Engineer: The target is a DUF2780 domain-containing protein from Alcanivoracaceae: MDLINQLVSTLGVSGQQAEGGTGLLMKLVKDNLSGTDFGRVLGAEPKLEGMMSQAPESGGDSLLGMAGGLLSSLGSDKLAGLTQIAGGMQKLGLDKDTLVQFIPVILQYFQKQGQGDIAGLIQKALPF

The starting design is a 63-residue minibinder: SRKERRVREIAREYPDDPEVNTVVRPIEAFRRRMRRFGFSPRIDRLISILLTVLEWYAQLLAQ

This is the structural model for those sequences.
């Protein structure tokens, strides 16, 4: 079972929501890993690159950008990262409970593939 | 209001958490602005975004 089907079946989201949400999370992972480490992630699951290209752009909503910038300027890059993810997920119609649950599903997917090192890289790169 | 009550509940549950306080302060400042200058749909939506972030963070703390 591929990752998108696992997200759909586990979380009850649409294929578009699973693909777009994964793409948004992988953009954050890319921003927080070295190019070498992110290259290893893409090597393990090449479909992630297509998901990233299809993800909705989070920077198009000026209020979301303002909220993220405000939180970062107040000293919380962790919470600023959450505003970026929240913005993209809201555009996809995902609620907050489902957003939180994407991450363990993705980590378990790689762990079940015998790729605990890739799961560790993804976990390291996310502020949760 | 319902948003104001929810913010106070989370702030009361995690009174010493610095990340919670970092979100609560601007929410309350924006609410003071609307009391002084009247309702603003943009400020209200900004409060809603910040409250959503606060709720997600509180959910992570409860794990």

Where do they meet?

Analyst: Binder helices 2 and 3 cover a mostly helical, leucine-rich surface that includes target Leu63, Leu70, Leu74 and Leu79, with Asp61, Lys78, Lys96 and Asp97 supplying charges. Every structure and outcome here is computed, not measured.

Engineer: Binder Thr22 touches target Leu74, and binder Gln63 grazes target Val100. Verdict on T22I/Q63L?

Analyst: Predicted beneficial, so this becomes the parent, the design that further mutations build on. Ile22 contacts target Leu74 and Ser76, while binder Leu63 settles against target Val100. Both probably suit their nonpolar neighbors better.

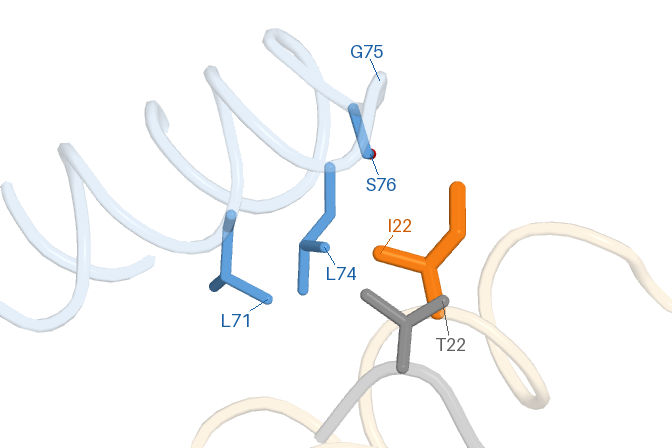
T22I beside target Leu74 and Ser76, with the old side chain gray, the new orange and target residues blue. Throughout, dashed lines are the polar contacts of just the one model drawn; the text goes by what most predictions agree on, which may be fewer bonds.

Engineer: Binder Glu19 touches target Leu79, and Val23 meets target Leu71 and Leu79. Does E19D/V23I reduce the hold?

Analyst: No, the predicted hold is about the same, and the parent stays. Asp19 gains a hydrogen bond to target Ser76 and a salt bridge to Lys78, while Ile23 keeps both leucines. The contacts don't explain the missing benefit.

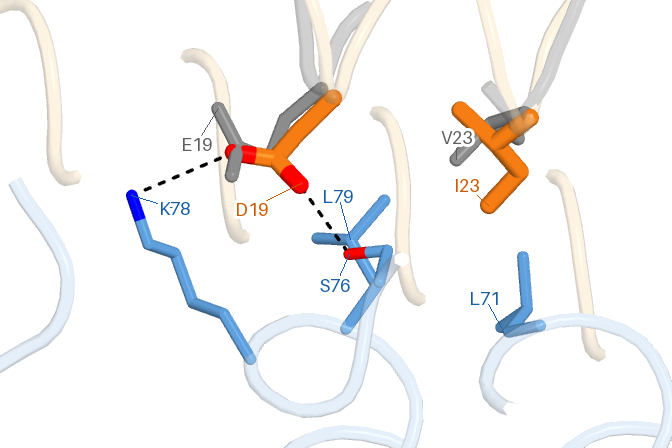
E19D/V23I near target Leu71, Ser76, Lys78 and Leu79.

Engineer: V23L/L46F changes that valine and binder Leu46, which contacts target Leu63, Met66 and Ala67. Which way does binding move?

Analyst: Downward, in the prediction. Phe46 trades target Leu63 for Leu70, which binder Phe30 loses, suggesting crowding.

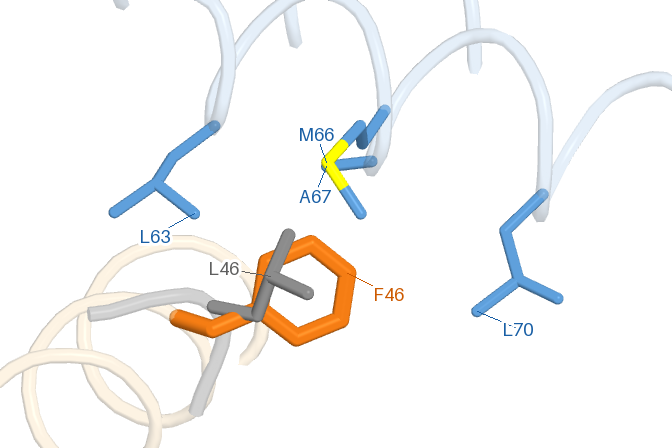
L46F among target Leu63, Met66, Ala67 and Leu70.

Engineer: Binder Arg25 has no stable partner, and Glu55 lies against target Lys96. R25L/E55A would impair recognition. True?

Analyst: True, severely, by prediction. No reliable complex emerges. Losing the negative charge beside the lysine may matter, though neither mutation is isolated.

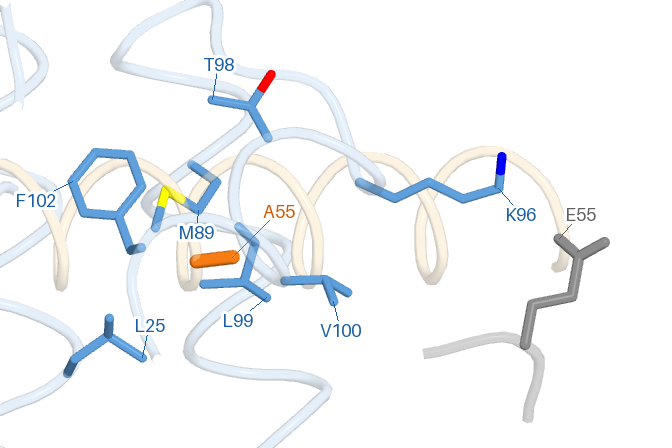
E55A overlaid on the parent's pose, near target Lys96.

Engineer: Could I22V/E55W, at the contacts with target Leu74, Ser76 and Lys96, cost some grip?

Analyst: Yes, the modelled grip loosens sharply. The binder's placement is uncertain; plausibly valine covers less surface and tryptophan poorly replaces an acid.

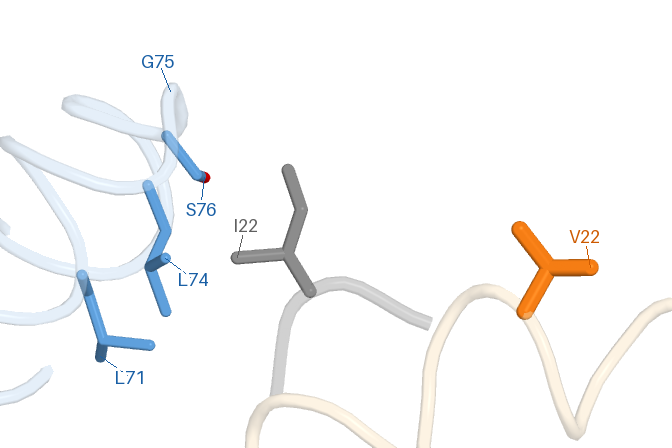
I22V overlaid on the parent's pose, near target Leu74 and Ser76.

Engineer: Binder Leu50 rests on target Leu71, and Glu55 on target Lys96. Verdict on L50M/E55Q?

Analyst: Predicted detrimental. Met50 adds target Leu70 as binder Pro26 loses it. Gln55 still reaches the lysine but is uncharged, so altered packing or lost attraction could be responsible.

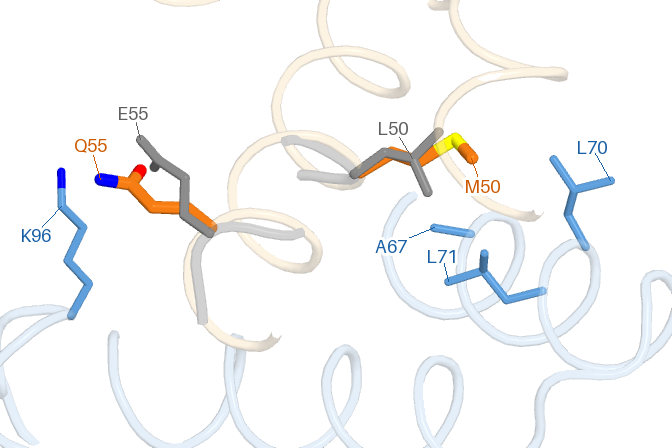
L50M/E55Q with target Leu70, Leu71 and Lys96.

Engineer: Does E19N/V23W, changing two binder residues that touch target Leu79, reduce the hold?

Analyst: Yes, the predicted hold is greatly reduced. There is no dependable pose, perhaps because tryptophan overfills the valine's space.

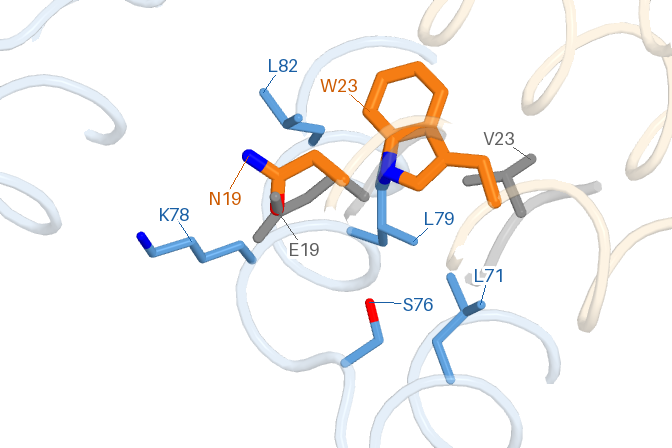
E19N/V23W near target Leu71, Lys78 and Leu79.

Engineer: Binder Leu46 and Ile49 share target Leu63, and the isoleucine also meets target Leu64. Which direction for L46T/I49L?

Analyst: Steeply downward for computed binding. The complex is uncertain, but small, polar threonine seems ill suited to this greasy patch.

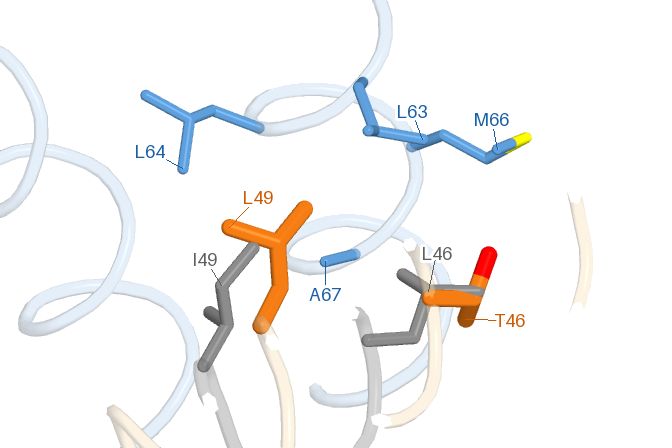
L46T/I49L with target Leu63, Leu64, Met66 and Ala67.

Engineer: E55R/L63I alters the contacts with target Lys96 and Val100. It would impair recognition. True?

Analyst: True, predicted recognition suffers badly. No trustworthy arrangement appears, and repulsion between arginine and the lysine is one possible cause.

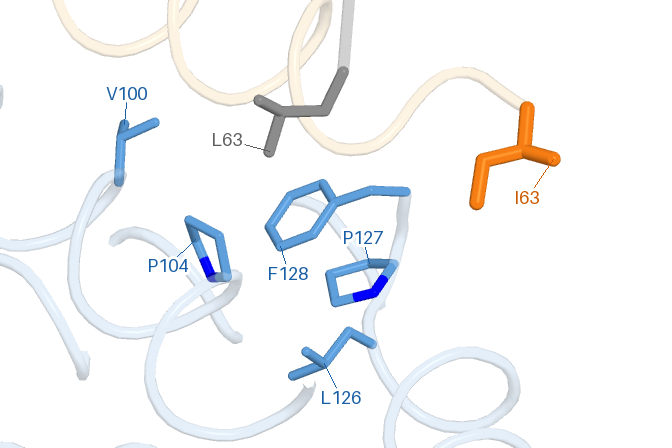
L63I overlaid on the parent's pose, near target Val100 and Phe128.

Engineer: Binder Tyr57 touches target Leu79 and Phe128. Could E55N/Y57L, also replacing the acid beside target Lys96, cost grip?

Analyst: Yes, a large loss is predicted, with no settled pose. Every Glu55 replacement fares worse, suggesting the acid matters, although each comes with another mutation.

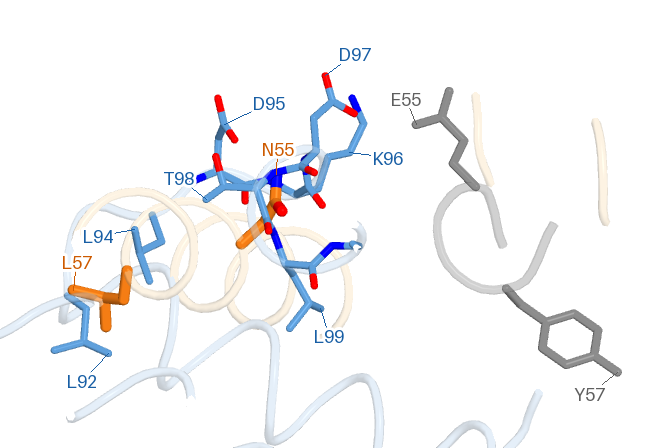
E55N/Y57L overlaid on the parent's pose, near target Lys96 and Asp97.

Engineer: Binder Ile22 meets target Leu74 and Ser76, while Thr52 lacks a consistent contact. Verdict on I22W/T52Y?

Analyst: Strongly detrimental, as modelled. Trp22 loses target Ser76, and Tyr52 reaches target Ala86 and Lys96. The large rings may hinder close seating.

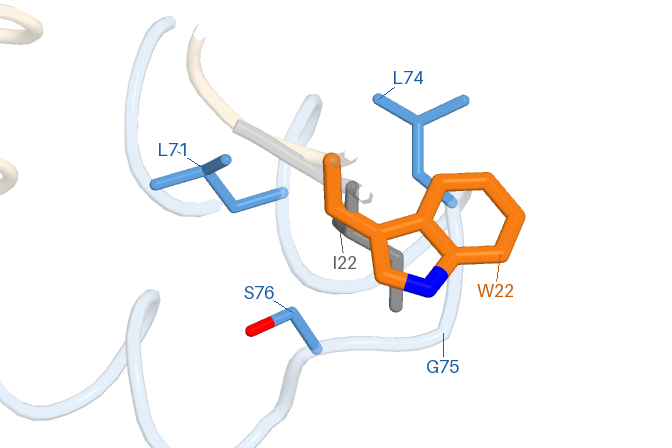
I22W beside target Leu74 and Ser76.

Engineer: Binder Trp56 contacts target Ile85, Lys96, Leu99 and Val100, hydrogen bonding to the lysine's backbone. Binder Leu63 also touches that valine. Does W56L/L63Q reduce the hold?

Analyst: No, the expected hold is essentially unaffected, and the parent stays. Leu56 meets target Ile85, Met89, Lys96 and Phe128, while Gln63 shifts to target Pro127 and Phe128. New packing may balance the lost hydrogen bonds, including binder Gln59's to target Asp97.

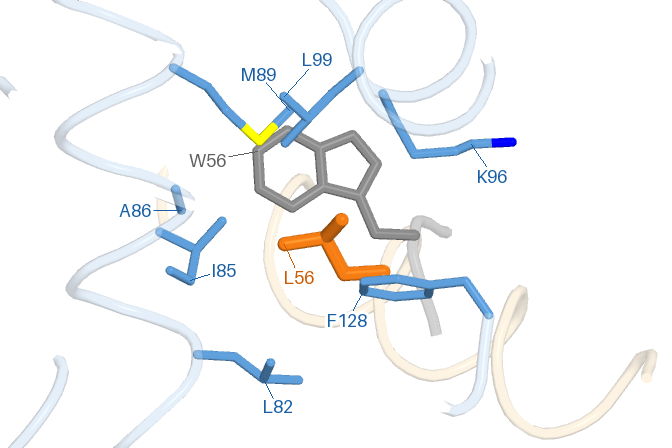
W56L among target Ile85, Met89, Lys96 and Phe128.

Engineer: E19D/W56L replaces that tryptophan and the glutamate against target Leu79. Which way does binding go?

Analyst: Sharply upward in the prediction, making this the new parent. Asp19 hydrogen bonds to target Ser76 and pairs with Lys78. Leu56 fits against target Ala86, Met89 and Lys96, and binder Leu60 gains target Leu82. Each mutation also appears in a neutral pair, so either they cooperate or V23I and L63Q mask their benefits.

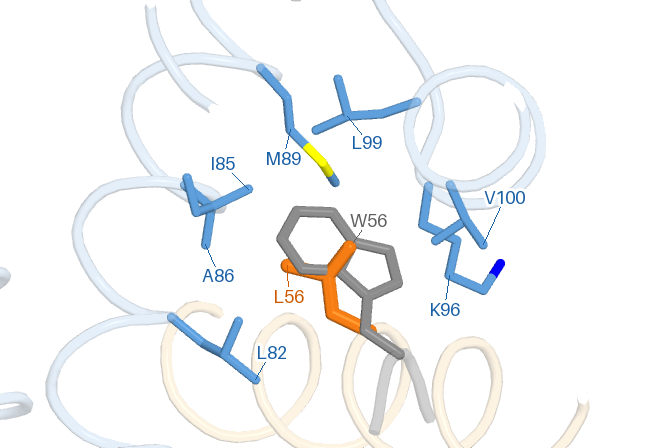
W56L among target Leu82, Ala86, Met89 and Lys96.

Engineer: I49Y/L56M changes that new leucine and the isoleucine on target Leu63 and Leu64. Recognition would suffer. True?

Analyst: True, heavily, by prediction. Tyr49 adds a hydrogen bond to target Asp61, but Met56 retains only target Lys96, and binder Leu46 loses target Leu63 and Met66. The lost packing probably outweighs the bond.

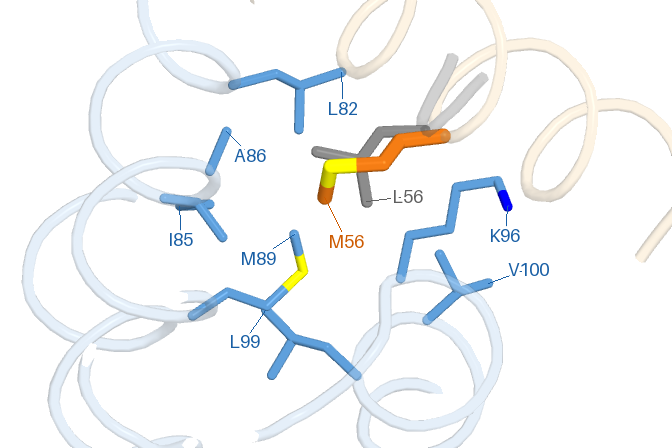
L56M near target Ala86, Met89 and Lys96.

Engineer: Binder Asp19 engages target Ser76, Lys78 and Leu79, and Leu50 touches target Leu71. Could D19G/L50F cost grip?

Analyst: Yes, the computed grip is far looser. Phe50 adds target Ala67 and Leu70, but Gly19 merely brushes target Leu79. Glycine gives up both polar bonds and may destabilize the helix.

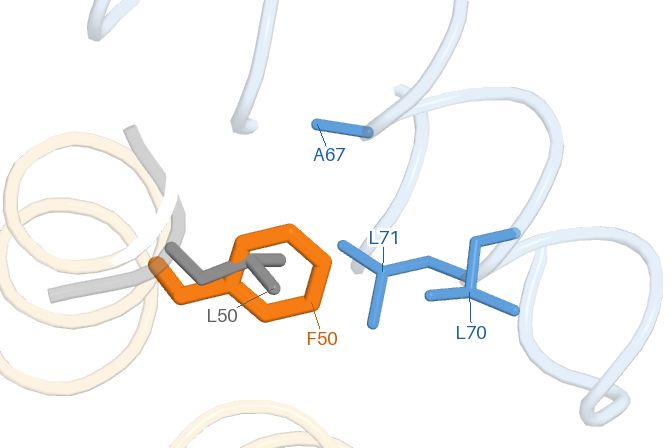
L50F against target Ala67, Leu70 and Leu71.

Engineer: Binder Val53 sits against target Leu79, Leu82 and Thr83, and Ile49 against target Leu63 and Leu64. Verdict on I49L/V53G?

Analyst: Predicted to be very detrimental. Leu49 keeps its partners, but Gly53 hardly reaches its own, probably leaving a cavity. Binder Leu46 also loses contacts.

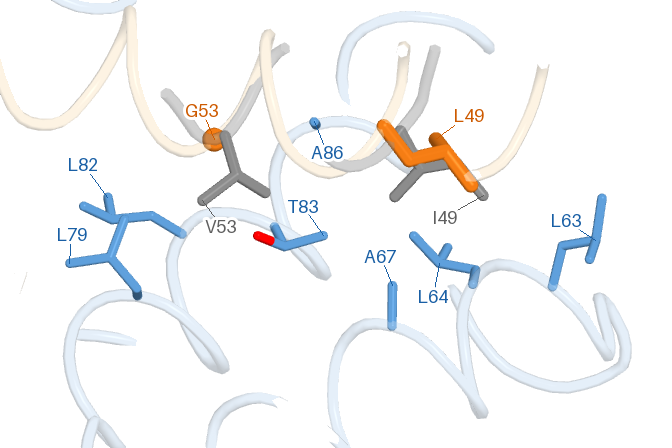
I49L/V53G with target Leu63, Leu64, Leu79, Leu82 and Thr83.

Engineer: Binder Leu60 contacts target Leu82, Val100 and Phe128. Does I22V/L60K, which also changes the residue on target Leu74 and Ser76, reduce the hold?

Analyst: Yes, the modelled hold drops greatly. Val22 loses the serine, and Lys60 only skims target Pro127. A charge likely fits poorly among the leucine's nonpolar partners.

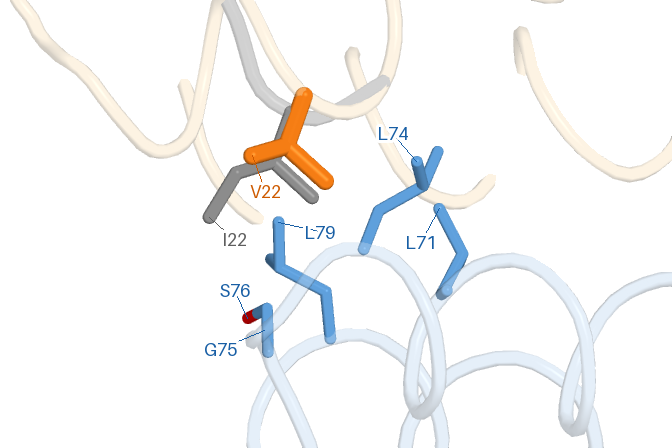
I22V beside target Leu74 and Ser76.

Engineer: V53H/L56M changes the valine on target Leu79, Leu82 and Thr83, and the leucine on target Ala86, Met89 and Lys96. Which direction?

Analyst: Far downward for predicted binding. No convincing complex forms; histidine may be too large and polar for the valine's niche.

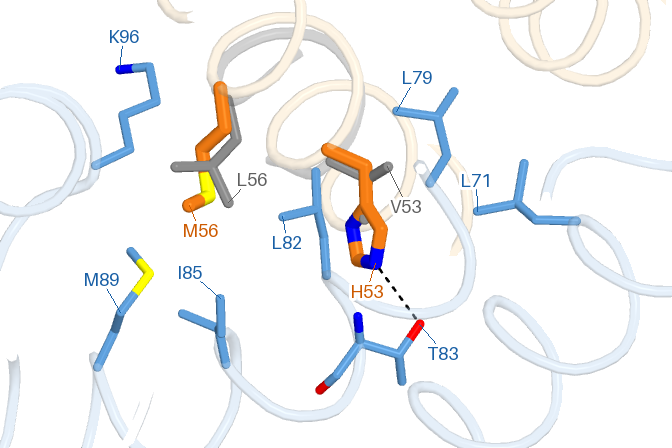
V53H/L56M near target Leu79, Leu82, Met89 and Lys96.

Engineer: V53M/L56V, at those same contacts, would impair recognition. True?

Analyst: True, a large impairment is expected. Met53 exchanges target Leu79 for Ala86, while Val56 gains target Leu82 but loses Ala86 and Met89. Both remain hydrophobic, so shape appears to matter too.

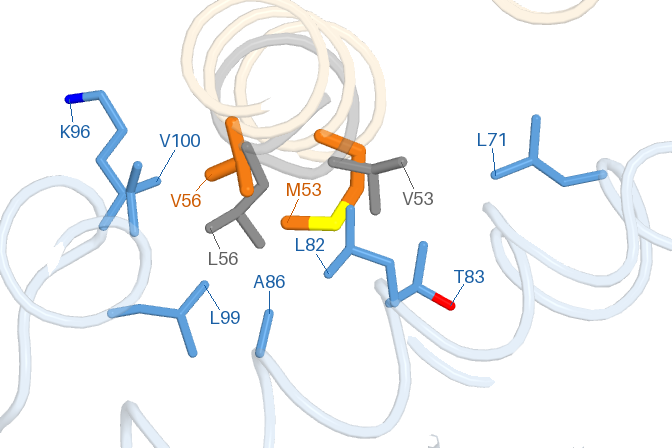
V53M/L56V near target Leu82, Thr83, Ala86 and Lys96.

Engineer: Which design comes out best overall?

Analyst: The one carrying E19D/T22I/W56L/Q63L, predicted to bind far better than the start: SRKERRVREIAREYPDDPDVNIVVRPIEAFRRRMRRFGFSPRIDRLISILLTVLELYAQLLAL

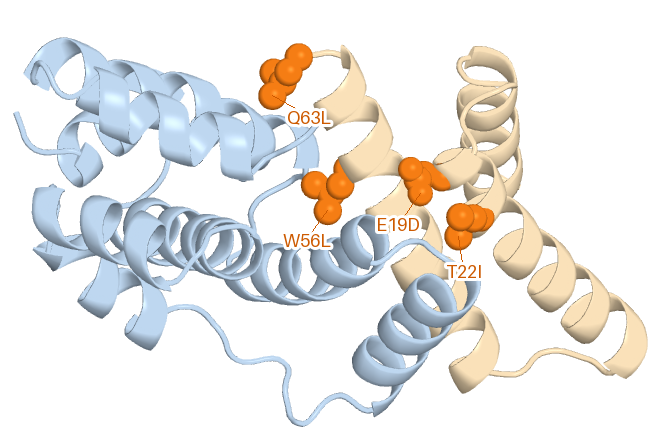
The final complex, with the target pale blue, the binder pale orange and the mutated side chains as orange spheres.

Engineer: What does this target want from a binder?

Analyst: The predictions favor closely fitted hydrophobic side chains, mostly of modest size. Binder Ile22, Val23, Leu46, Ile49, Leu50 and Val53 cover the target's leucines. Leu56 reaches target Ala86 and Met89, Tyr57 and Leu60 meet target Leu82 and Phe128, and binder Leu63 covers target Val100 and Ile103.

Around that core, they favor complementary polar groups: binder Asp19 for target Ser76 and Lys78, Glu55 for target Lys96, Arg45 for target Asp61, and Gln59 for target Asp97. The last two rest on contacts alone.

They disfavor variants with aromatic rings at binder positions 22, 23, 46, 49, 50 or 52, glycine at 19, lysine at 60, methionine or valine at 56, or a replacement for Val53 or Glu55. Since the mutations all come in pairs, each preference at a single position remains an inference.